Eighteen-word title

Substitutions in a minibinder against a STAS domain protein

The target is a STAS domain-containing protein from Actinomycetota, possibly a single domain of it.

Target sequence: MNVIESAIGGVPLVVVEGDLDYSSKQEARDAVGEIFQGPFPPTSLLFDLTDCTFLDSGGLGVLLYALAQLPDHGWLGIIGASAGTNRVLTYTGFLDHERVRFFSSRSDAAATLAREKKLLQTRDRERMK

Starting minibinder sequence: MSARERRRLIREKELEDILGDLRNIFKMWEKARSEGDEEEAEEIEELYLEFVDYYEEVEGEPD

Predicted complex (target, then binder):
Amino acid sequence: MNVIESAIGGVPLVVVEGDLDYSSKQEARDAVGEIFQGPFPPTSLLFDLTDCTFLDSGGLGVLLYALAQLPDHGWLGIIGASAGTNRVLTYTGFLDHERVRFFSSRSDAAATLAREKKLLQTRDRERMK
Amino acid sequence: MSARERRRLIREKELEDILGDLRNIFKMWEKARSEGDEEEAEEIEELYLEFVDYYEEVEGEPD
Repeated sequence: MNVIESAIGGVPLVVVEGDLDYSSKQEARDAVGEIFQGPFPPTSLLFDLTDCTFLDSGGLGVLLYALAQLPDHGWLGIIGASAGTNRVLTYTGFLDHERVRFFSSRSDAAATLAREKKLLQTRDRERMK
Repeated sequence: MSARERRRLIREKELEDILGDLRNIFKMWEKARSEGDEEEAEEIEELYLEFVDYYEEVEGEPD
């Protein structure tokens, strides 16, 4: 399992490659902890699970940890994933949480965040074509 | 109805019941967390994750 840190639209991104499970969860949890222990902890966080091959209750614990670190007005975004991973996130009710967002791809996430930024600026009235 | 089909229907009902429990436990977790009751939230999280394991065990049983 590999954990890679990046960003989309100013929102920190944790990329998971391989299994996110009981045996691998600590590395992912440490990455989340480092993000929130910095001088400017984010209000929102993205997990890219596109290349996550397996998710169990251990891995869900990491996602719950991340959700708990975020403020009430923030959100946790999930990008991906395989059909098996999405099945787990769906039946557990995780994707139904009001502070959890789902994106089909990194480009979907980027486009969505860009539109929201334009709406907040109120002066940008052009829509993406 | 065959015995195999009957077992499948029973298992599907059990899985639906576990799904309902998972969603209720998740709501309990968020409530405890939002009220600042960290000890209760940790206990509920453990229960939630145990039910995820239980769901996977039942769902993964051979026909």

All structures and binding outcomes here are computed predictions, and none was measured in an experiment.

Q: In the starting binder, Arg23 forms a salt bridge with target Asp96, Phe26 rests on target Leu64, Gly93, Phe94 and His97, and Trp29 covers target Leu64, Leu67 and Ala68. Does combining Arg23→Trp, Phe26→Trp and Trp29→Tyr reduce predicted binding?

A: Yes, sharply, so the starting design remains the incumbent, the best so far. The variant has no reliable bound structure. Crowding or the missing charge could be responsible, but the substitutions cannot be judged separately.

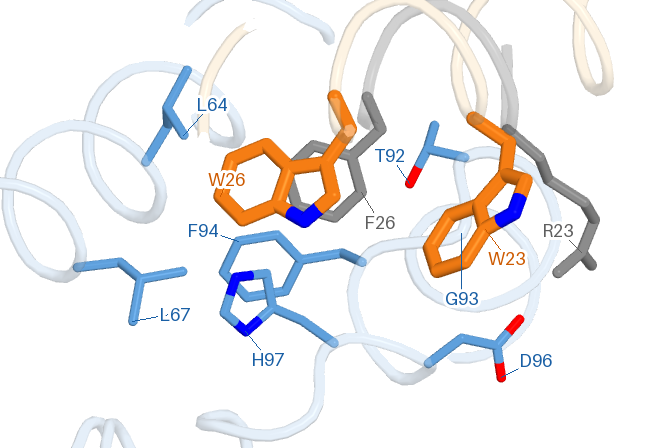
Binder Phe26→Trp and Arg23→Trp near target Leu64, Phe94, Asp96 and His97, with old side chains gray, new ones orange and target residues blue. In every panel, a dashed line is a polar contact in that particular model; some don't hold up in repeat predictions, and the text doesn't count them.

Q: Leu49, on the binder's second helix, sits against target Ser57, Leu60, Gly61 and Leu64. True or false: Leu49→Ile strengthens predicted binding.

A: False; predicted binding gets much weaker, and the binder's placement becomes uncertain. Isoleucine is just as greasy but branches closer to the backbone, which suggests that shape matters here.

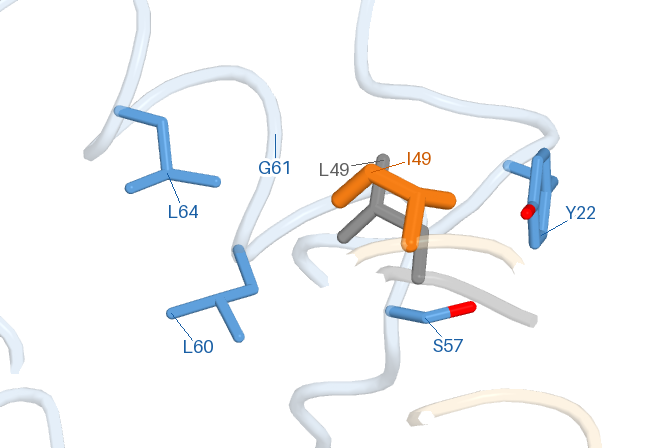
Binder Leu49→Ile beside target Ser57, Leu60, Gly61 and Leu64.

Q: Asp63, in the loop that ends the binder, has no lasting contact with the target. Is Asp63→Asn a neutral change for predicted binding?

A: No, it is predicted to be beneficial, and Asn63 joins the incumbent. It makes no steady contact either, while binder Tyr48 loses a hydrogen bond to target Thr92. The contacts do not explain the gain.

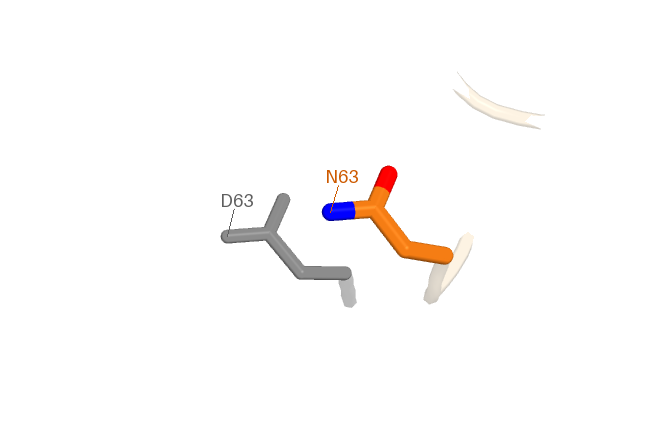
Binder Asp63→Asn, with no target residue near enough to draw.

Q: Asp53, on the binder's second helix, hydrogen bonds to target Ser57. Does the Asp53→Leu variant outperform the incumbent in predicted binding?

A: No, it underperforms badly, and no convincing complex emerges. Leucine's side chain cannot hydrogen bond, so it may leave the serine hydroxyl without a partner.

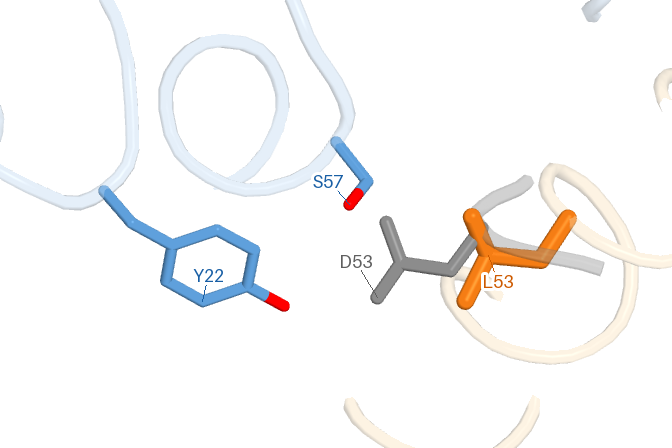
Binder Asp53→Leu near target Tyr22 and Ser57.

Q: In the incumbent, Leu49 touches target Ser57, Leu60 and Gly61. Does Leu49→Tyr reduce predicted binding?

A: Yes, greatly, and the variant cannot be placed with confidence. Packing against a glycine brings a side chain close to the target's backbone, probably leaving too little room for an aromatic ring.

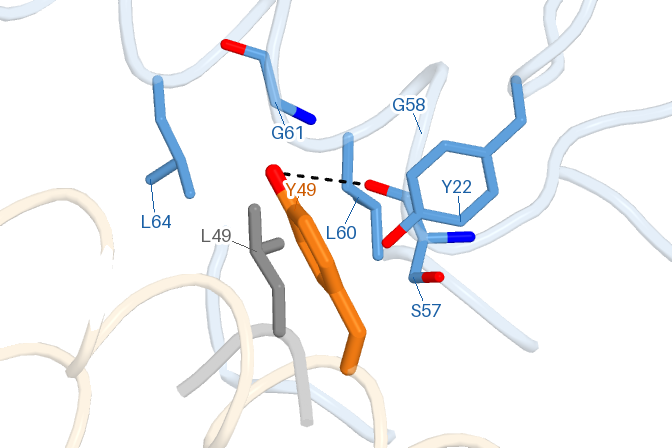
Binder Leu49→Tyr among target Tyr22, Ser57, Leu60, Gly61 and Leu64.

Q: Binder Asp53 offers target Ser57 a short, negatively charged hydrogen bond acceptor. True or false: Asp53→Arg strengthens predicted binding.

A: False; predicted binding is far weaker, with no dependable bound arrangement. Arginine is long, positive and a hydrogen bond donor, so being polar is apparently not enough here.

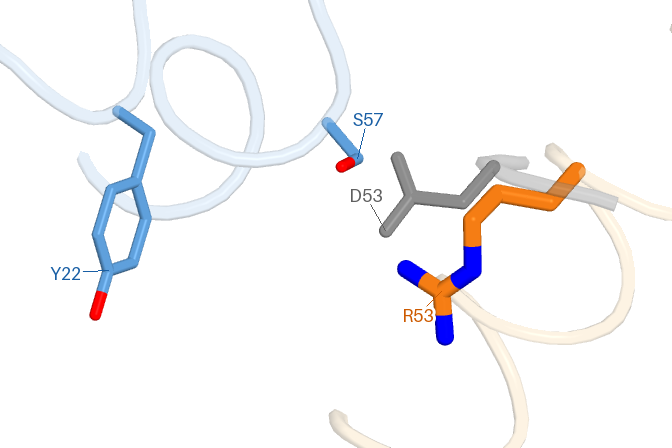
Binder Asp53→Arg beside target Tyr22 and Ser57.

Q: Binder Phe26 lies on the patch around target Phe94, and binder Leu49 on the patch around target Gly61. Binder Tyr48 touches target Leu60 and Leu64 and hydrogen bonds to the backbone of target Thr92. Are Phe26→Val, Tyr48→Ser and Leu49→Phe together neutral for predicted binding?

A: No, they are predicted to be highly detrimental, and the new contacts cannot be read reliably. Removing two rings may leave gaps while adding another causes crowding, though no single substitution can be blamed.

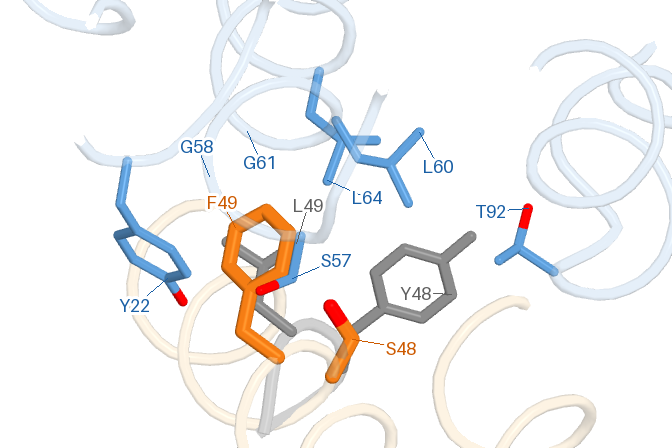
Binder Leu49→Phe and Tyr48→Ser, overlaid on the incumbent's pose, near target Leu60, Gly61, Leu64 and Thr92.

Q: Glu56, on the binder's second helix, forms a salt bridge with target Arg87 and both hydrogen bonds to and leans on target Tyr91. Does the Glu56→Ile variant outperform the incumbent in predicted binding?

A: No, it falls far short. Ile56 makes no steady contact, and binder Leu19 and Leu22 lose target Tyr91, despite some new packing elsewhere. The glutamate may help hold that tyrosine where the leucines can reach it.

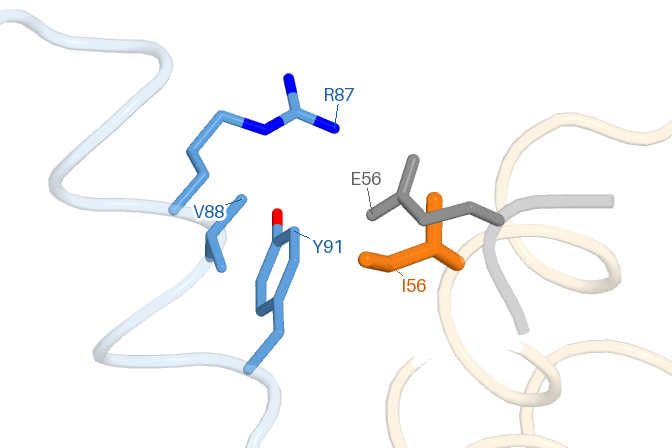
Binder Glu56→Ile near target Arg87, Val88 and Tyr91.

Q: Binder Glu30 bonds with target His97 and Arg99, binder Arg33 pairs with target Asp72 and touches Ala68, and binder Glu45 rests on target Leu64. Does combining Glu30→Arg, Arg33→Phe and Glu45→Asp reduce predicted binding?

A: Yes, severely, leaving no trustworthy model of the complex. The variant gives up salt bridges and could put a positive charge beside target Arg99, a plausible explanation that this combination cannot isolate.

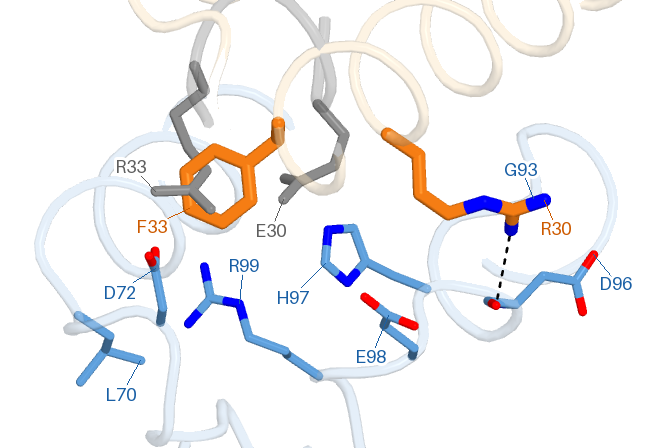
Binder Glu30→Arg and Arg33→Phe near target Asp72, His97 and Arg99.

Q: Binder Arg33 meets target Ala68 and Asp72, binder Glu45 meets target Leu64, and binder Glu56 meets target Arg87 and Tyr91. True or false: combining Arg33→His, Glu45→Gln and Glu56→Leu strengthens predicted binding.

A: False; predicted binding gets weaker. His33 and Gln45 keep the packing, but the bridge to target Asp72 is gone and Leu56 only grazes target Val88 and Thr92. Binder Leu19 and Leu22 again lose target Tyr91, which points toward position 56 without proving it.

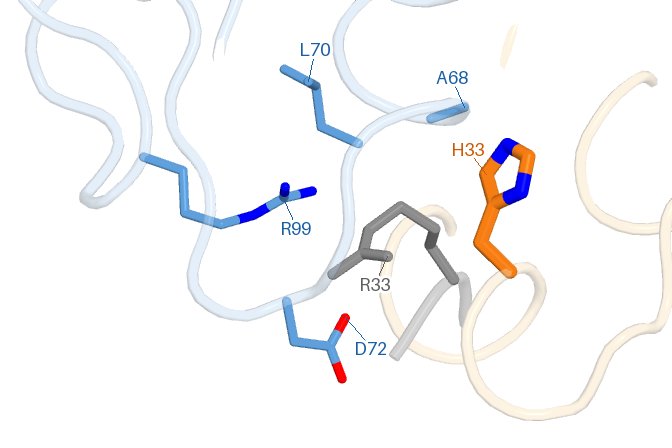
Binder Arg33→His beside target Ala68, Asp72 and Arg99.

Q: Arg33, on the binder's first helix, contacts target Ala68 and Asp72 but also lies near the like charge of target Arg99. Is Arg33→Lys neutral for predicted binding?

A: No, it is predicted to be very detrimental. Keeping the positive charge is evidently not sufficient, but with the binder's position unresolved, no contacts are available to explain why.

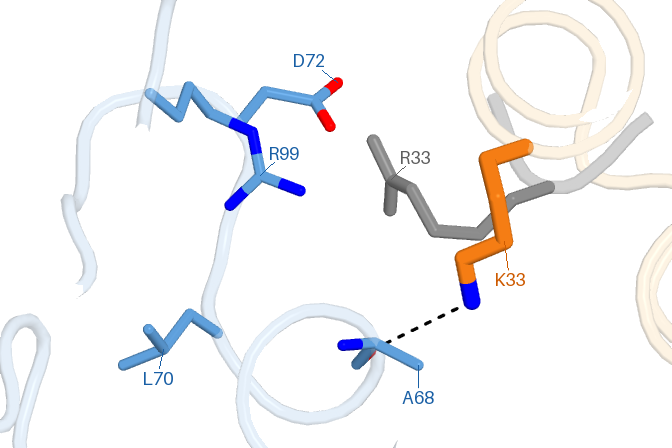
Binder Arg33→Lys near target Ala68, Leu70, Asp72 and Arg99.

Q: Trp29, on the binder's first helix, spreads over target Leu64, Leu67 and Ala68. Does the Trp29→Val variant outperform the incumbent in predicted binding?

A: No, it underperforms by a wide margin. Val29 has no stable contact, and binder Arg33 loses its bridge to target Asp72. Valine is probably too short to reach the hydrophobic surface that the indole ring covers.

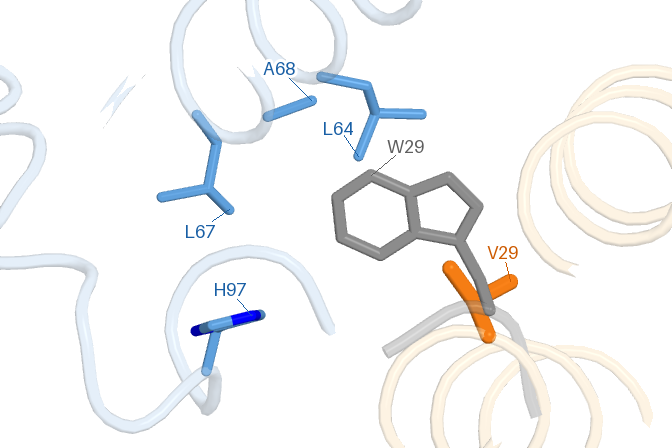
Binder Trp29→Val facing target Leu64, Leu67, Ala68 and His97.

Q: On the binder's second helix, Asp53 bonds to target Ser57, Tyr55 lies against target Tyr91, and Glu56 engages target Arg87 and Tyr91. Does combining Asp53→Gln, Tyr55→Met and Glu56→Trp reduce predicted binding?

A: Yes, by a lot, and no clear binding mode is found. Disturbing the polar bonds and the surroundings of target Tyr91 at once may be too much, though each substitution's share is unknown.

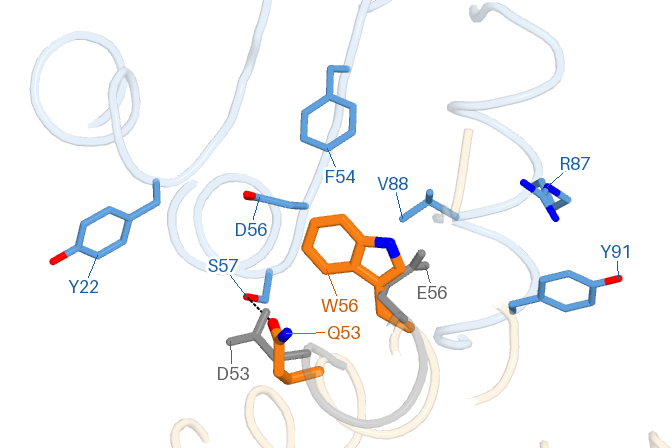
Binder Glu56→Trp and Asp53→Gln near target Ser57, Arg87, Val88 and Tyr91.

Q: Val52, on the binder's second helix, nestles against target Ser57 and Thr92. True or false: Val52→Ala strengthens predicted binding.

A: False; predicted binding drops steeply, and the modelled complex is unreliable. Alanine suits helices well, but its smaller side chain probably leaves a hollow in the interface.

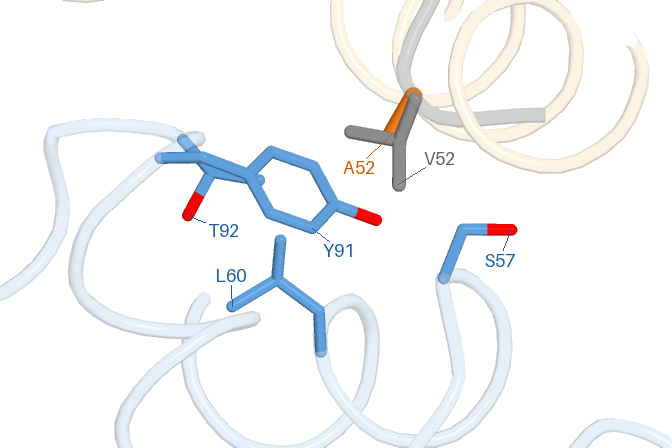
Binder Val52→Ala among target Ser57, Leu60, Tyr91 and Thr92.

Q: Binder Tyr55 sits against another aromatic residue, target Tyr91. Is Tyr55→Met alone neutral for predicted binding?

A: No, it is predicted to be strongly detrimental. Met55 still touches Tyr91, and binder Arg33 and Tyr48 gain hydrogen bonds. However, binder Leu19 and Leu22 lose target Tyr91, and binder Phe26 loses target Leu64. A rigid ring may organize the surrounding packing better than a flexible chain.

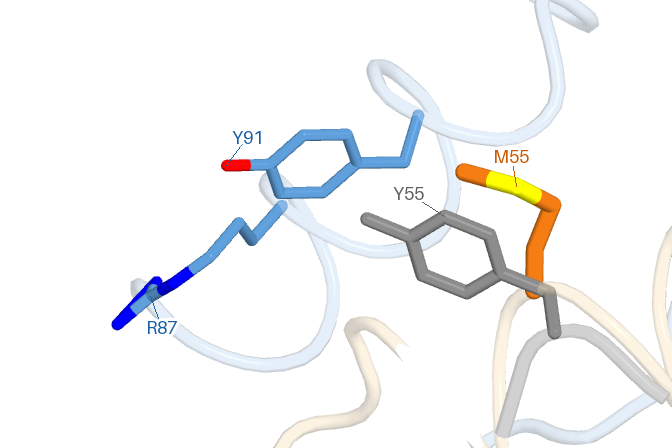
Binder Tyr55→Met beside target Arg87 and Tyr91.

Q: Glu59, late in the binder's second helix, forms a salt bridge with target Arg87 in the incumbent. Does the Glu59→Ala variant outperform the incumbent in predicted binding?

A: Yes, it does, and Ala59 is carried forward alongside Asn63. The alanine has no steady target contact, so the contacts do not explain the gain. It may stabilize the helix or ease repulsion in a very acidic stretch of the binder.

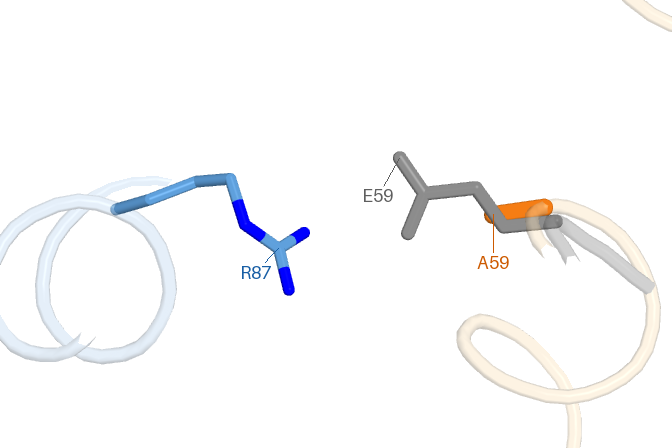
Binder Glu59→Ala near target Arg87.

Q: Phe26, on the binder's first helix, presses against target Leu64, Gly93, Phe94 and His97. Does Phe26→Leu reduce predicted binding?

A: Yes, it reduces it. Leu26 only brushes those residues and target Thr92. Binder Leu22 shifts from target Tyr91 to Thr92, and binder Glu56 loses its bridge to target Arg87. In this background, the smaller side chain seems to loosen the fit.

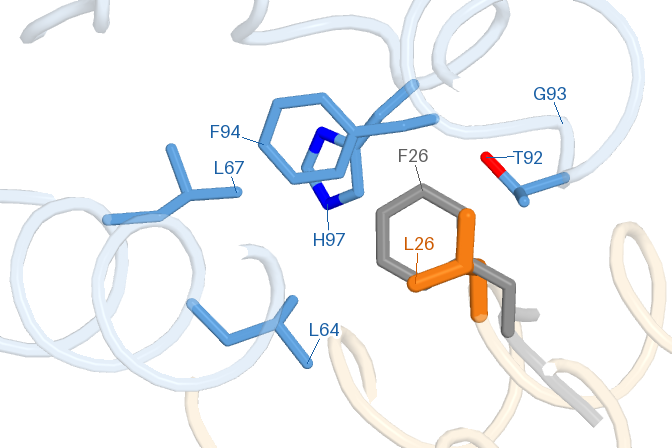
Binder Phe26→Leu among target Leu64, Thr92, Gly93, Phe94 and His97.

Q: On the binder's first helix, Asp21 has no steady target contact, Phe26 covers the patch around target Phe94, and Arg33 contacts target Ala68 and Asp72. True or false: combining Asp21→Ser, Phe26→Leu and Arg33→Val strengthens predicted binding.

A: True, predicted binding improves, and all three enter the incumbent. Ser21 makes no steady contact, Leu26 rests on target His97, and Val33 keeps target Ala68. Binder Arg23 gains a hydrogen bond to the backbone of target Tyr91. Since Phe26→Leu alone is unfavorable, one or both of its companions presumably compensate. Valine gives up the bridge to target Asp72 but removes a like charge near target Arg99, which may help, although its effect is not isolated.

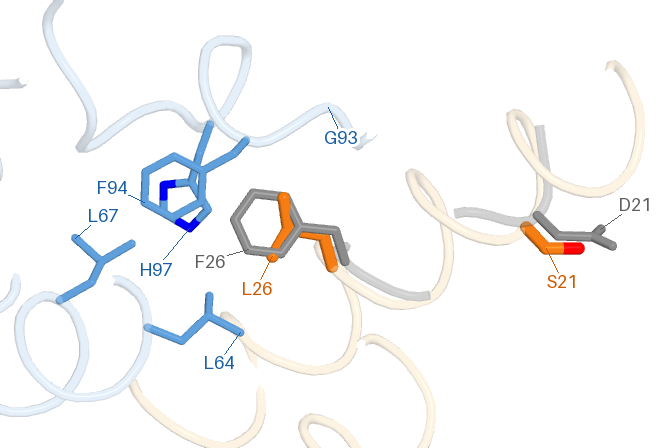
Binder Phe26→Leu and Asp21→Ser, with target Leu64, Leu67, Gly93, Phe94 and His97.

That variant is the best overall, carrying Asp21→Ser, Phe26→Leu, Arg33→Val, Glu59→Ala and Asp63→Asn. It is predicted to bind far better than the start, and its interface is modelled with confidence.

Final sequence: MSARERRRLIREKELEDILGSLRNILKMWEKAVSEGDEEEAEEIEELYLEFVDYYEEVAGEPN

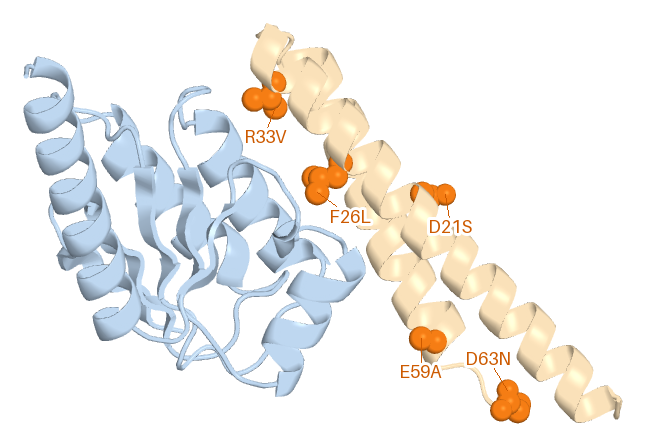
The whole final complex, with the target pale blue, the binder pale orange and side chains that differ from the start as orange spheres.

The predictions favor closely fitted hydrophobic side chains along the target helix that runs through Ser57 and Ala68. The binder does best with a broad tryptophan at 29, leucine at 49 and valine at 52. Shrinking 29 or 52 is costly, as is isoleucine or an aromatic ring at 49. Binder Glu45 and Tyr48 add packing on target Leu64, though neither is tested alone.

They also favor surrounding target Tyr91 with binder Leu19, Leu22, an aromatic Tyr55 and a hydrogen-bonding Glu56, while binder Asp53 pairs with target Ser57. Hydrophobic replacements for these two acids are best avoided, as is arginine at 53. Binder Arg23 and Glu30 retain salt bridges to target Asp96 and Arg99, although the evidence for them comes only from combined substitutions.

Not every salt bridge is needed, since the best design does without those from binder positions 33 and 59. It accepts smaller hydrophobic residues at 26 and 33 in combination with Ser21, and it carries uncharged residues in place of acids at 21, 59 and 63. The predictions favor preserving the fitted core, trimming negative charge outside it, and judging substitutions in the company of their neighbors.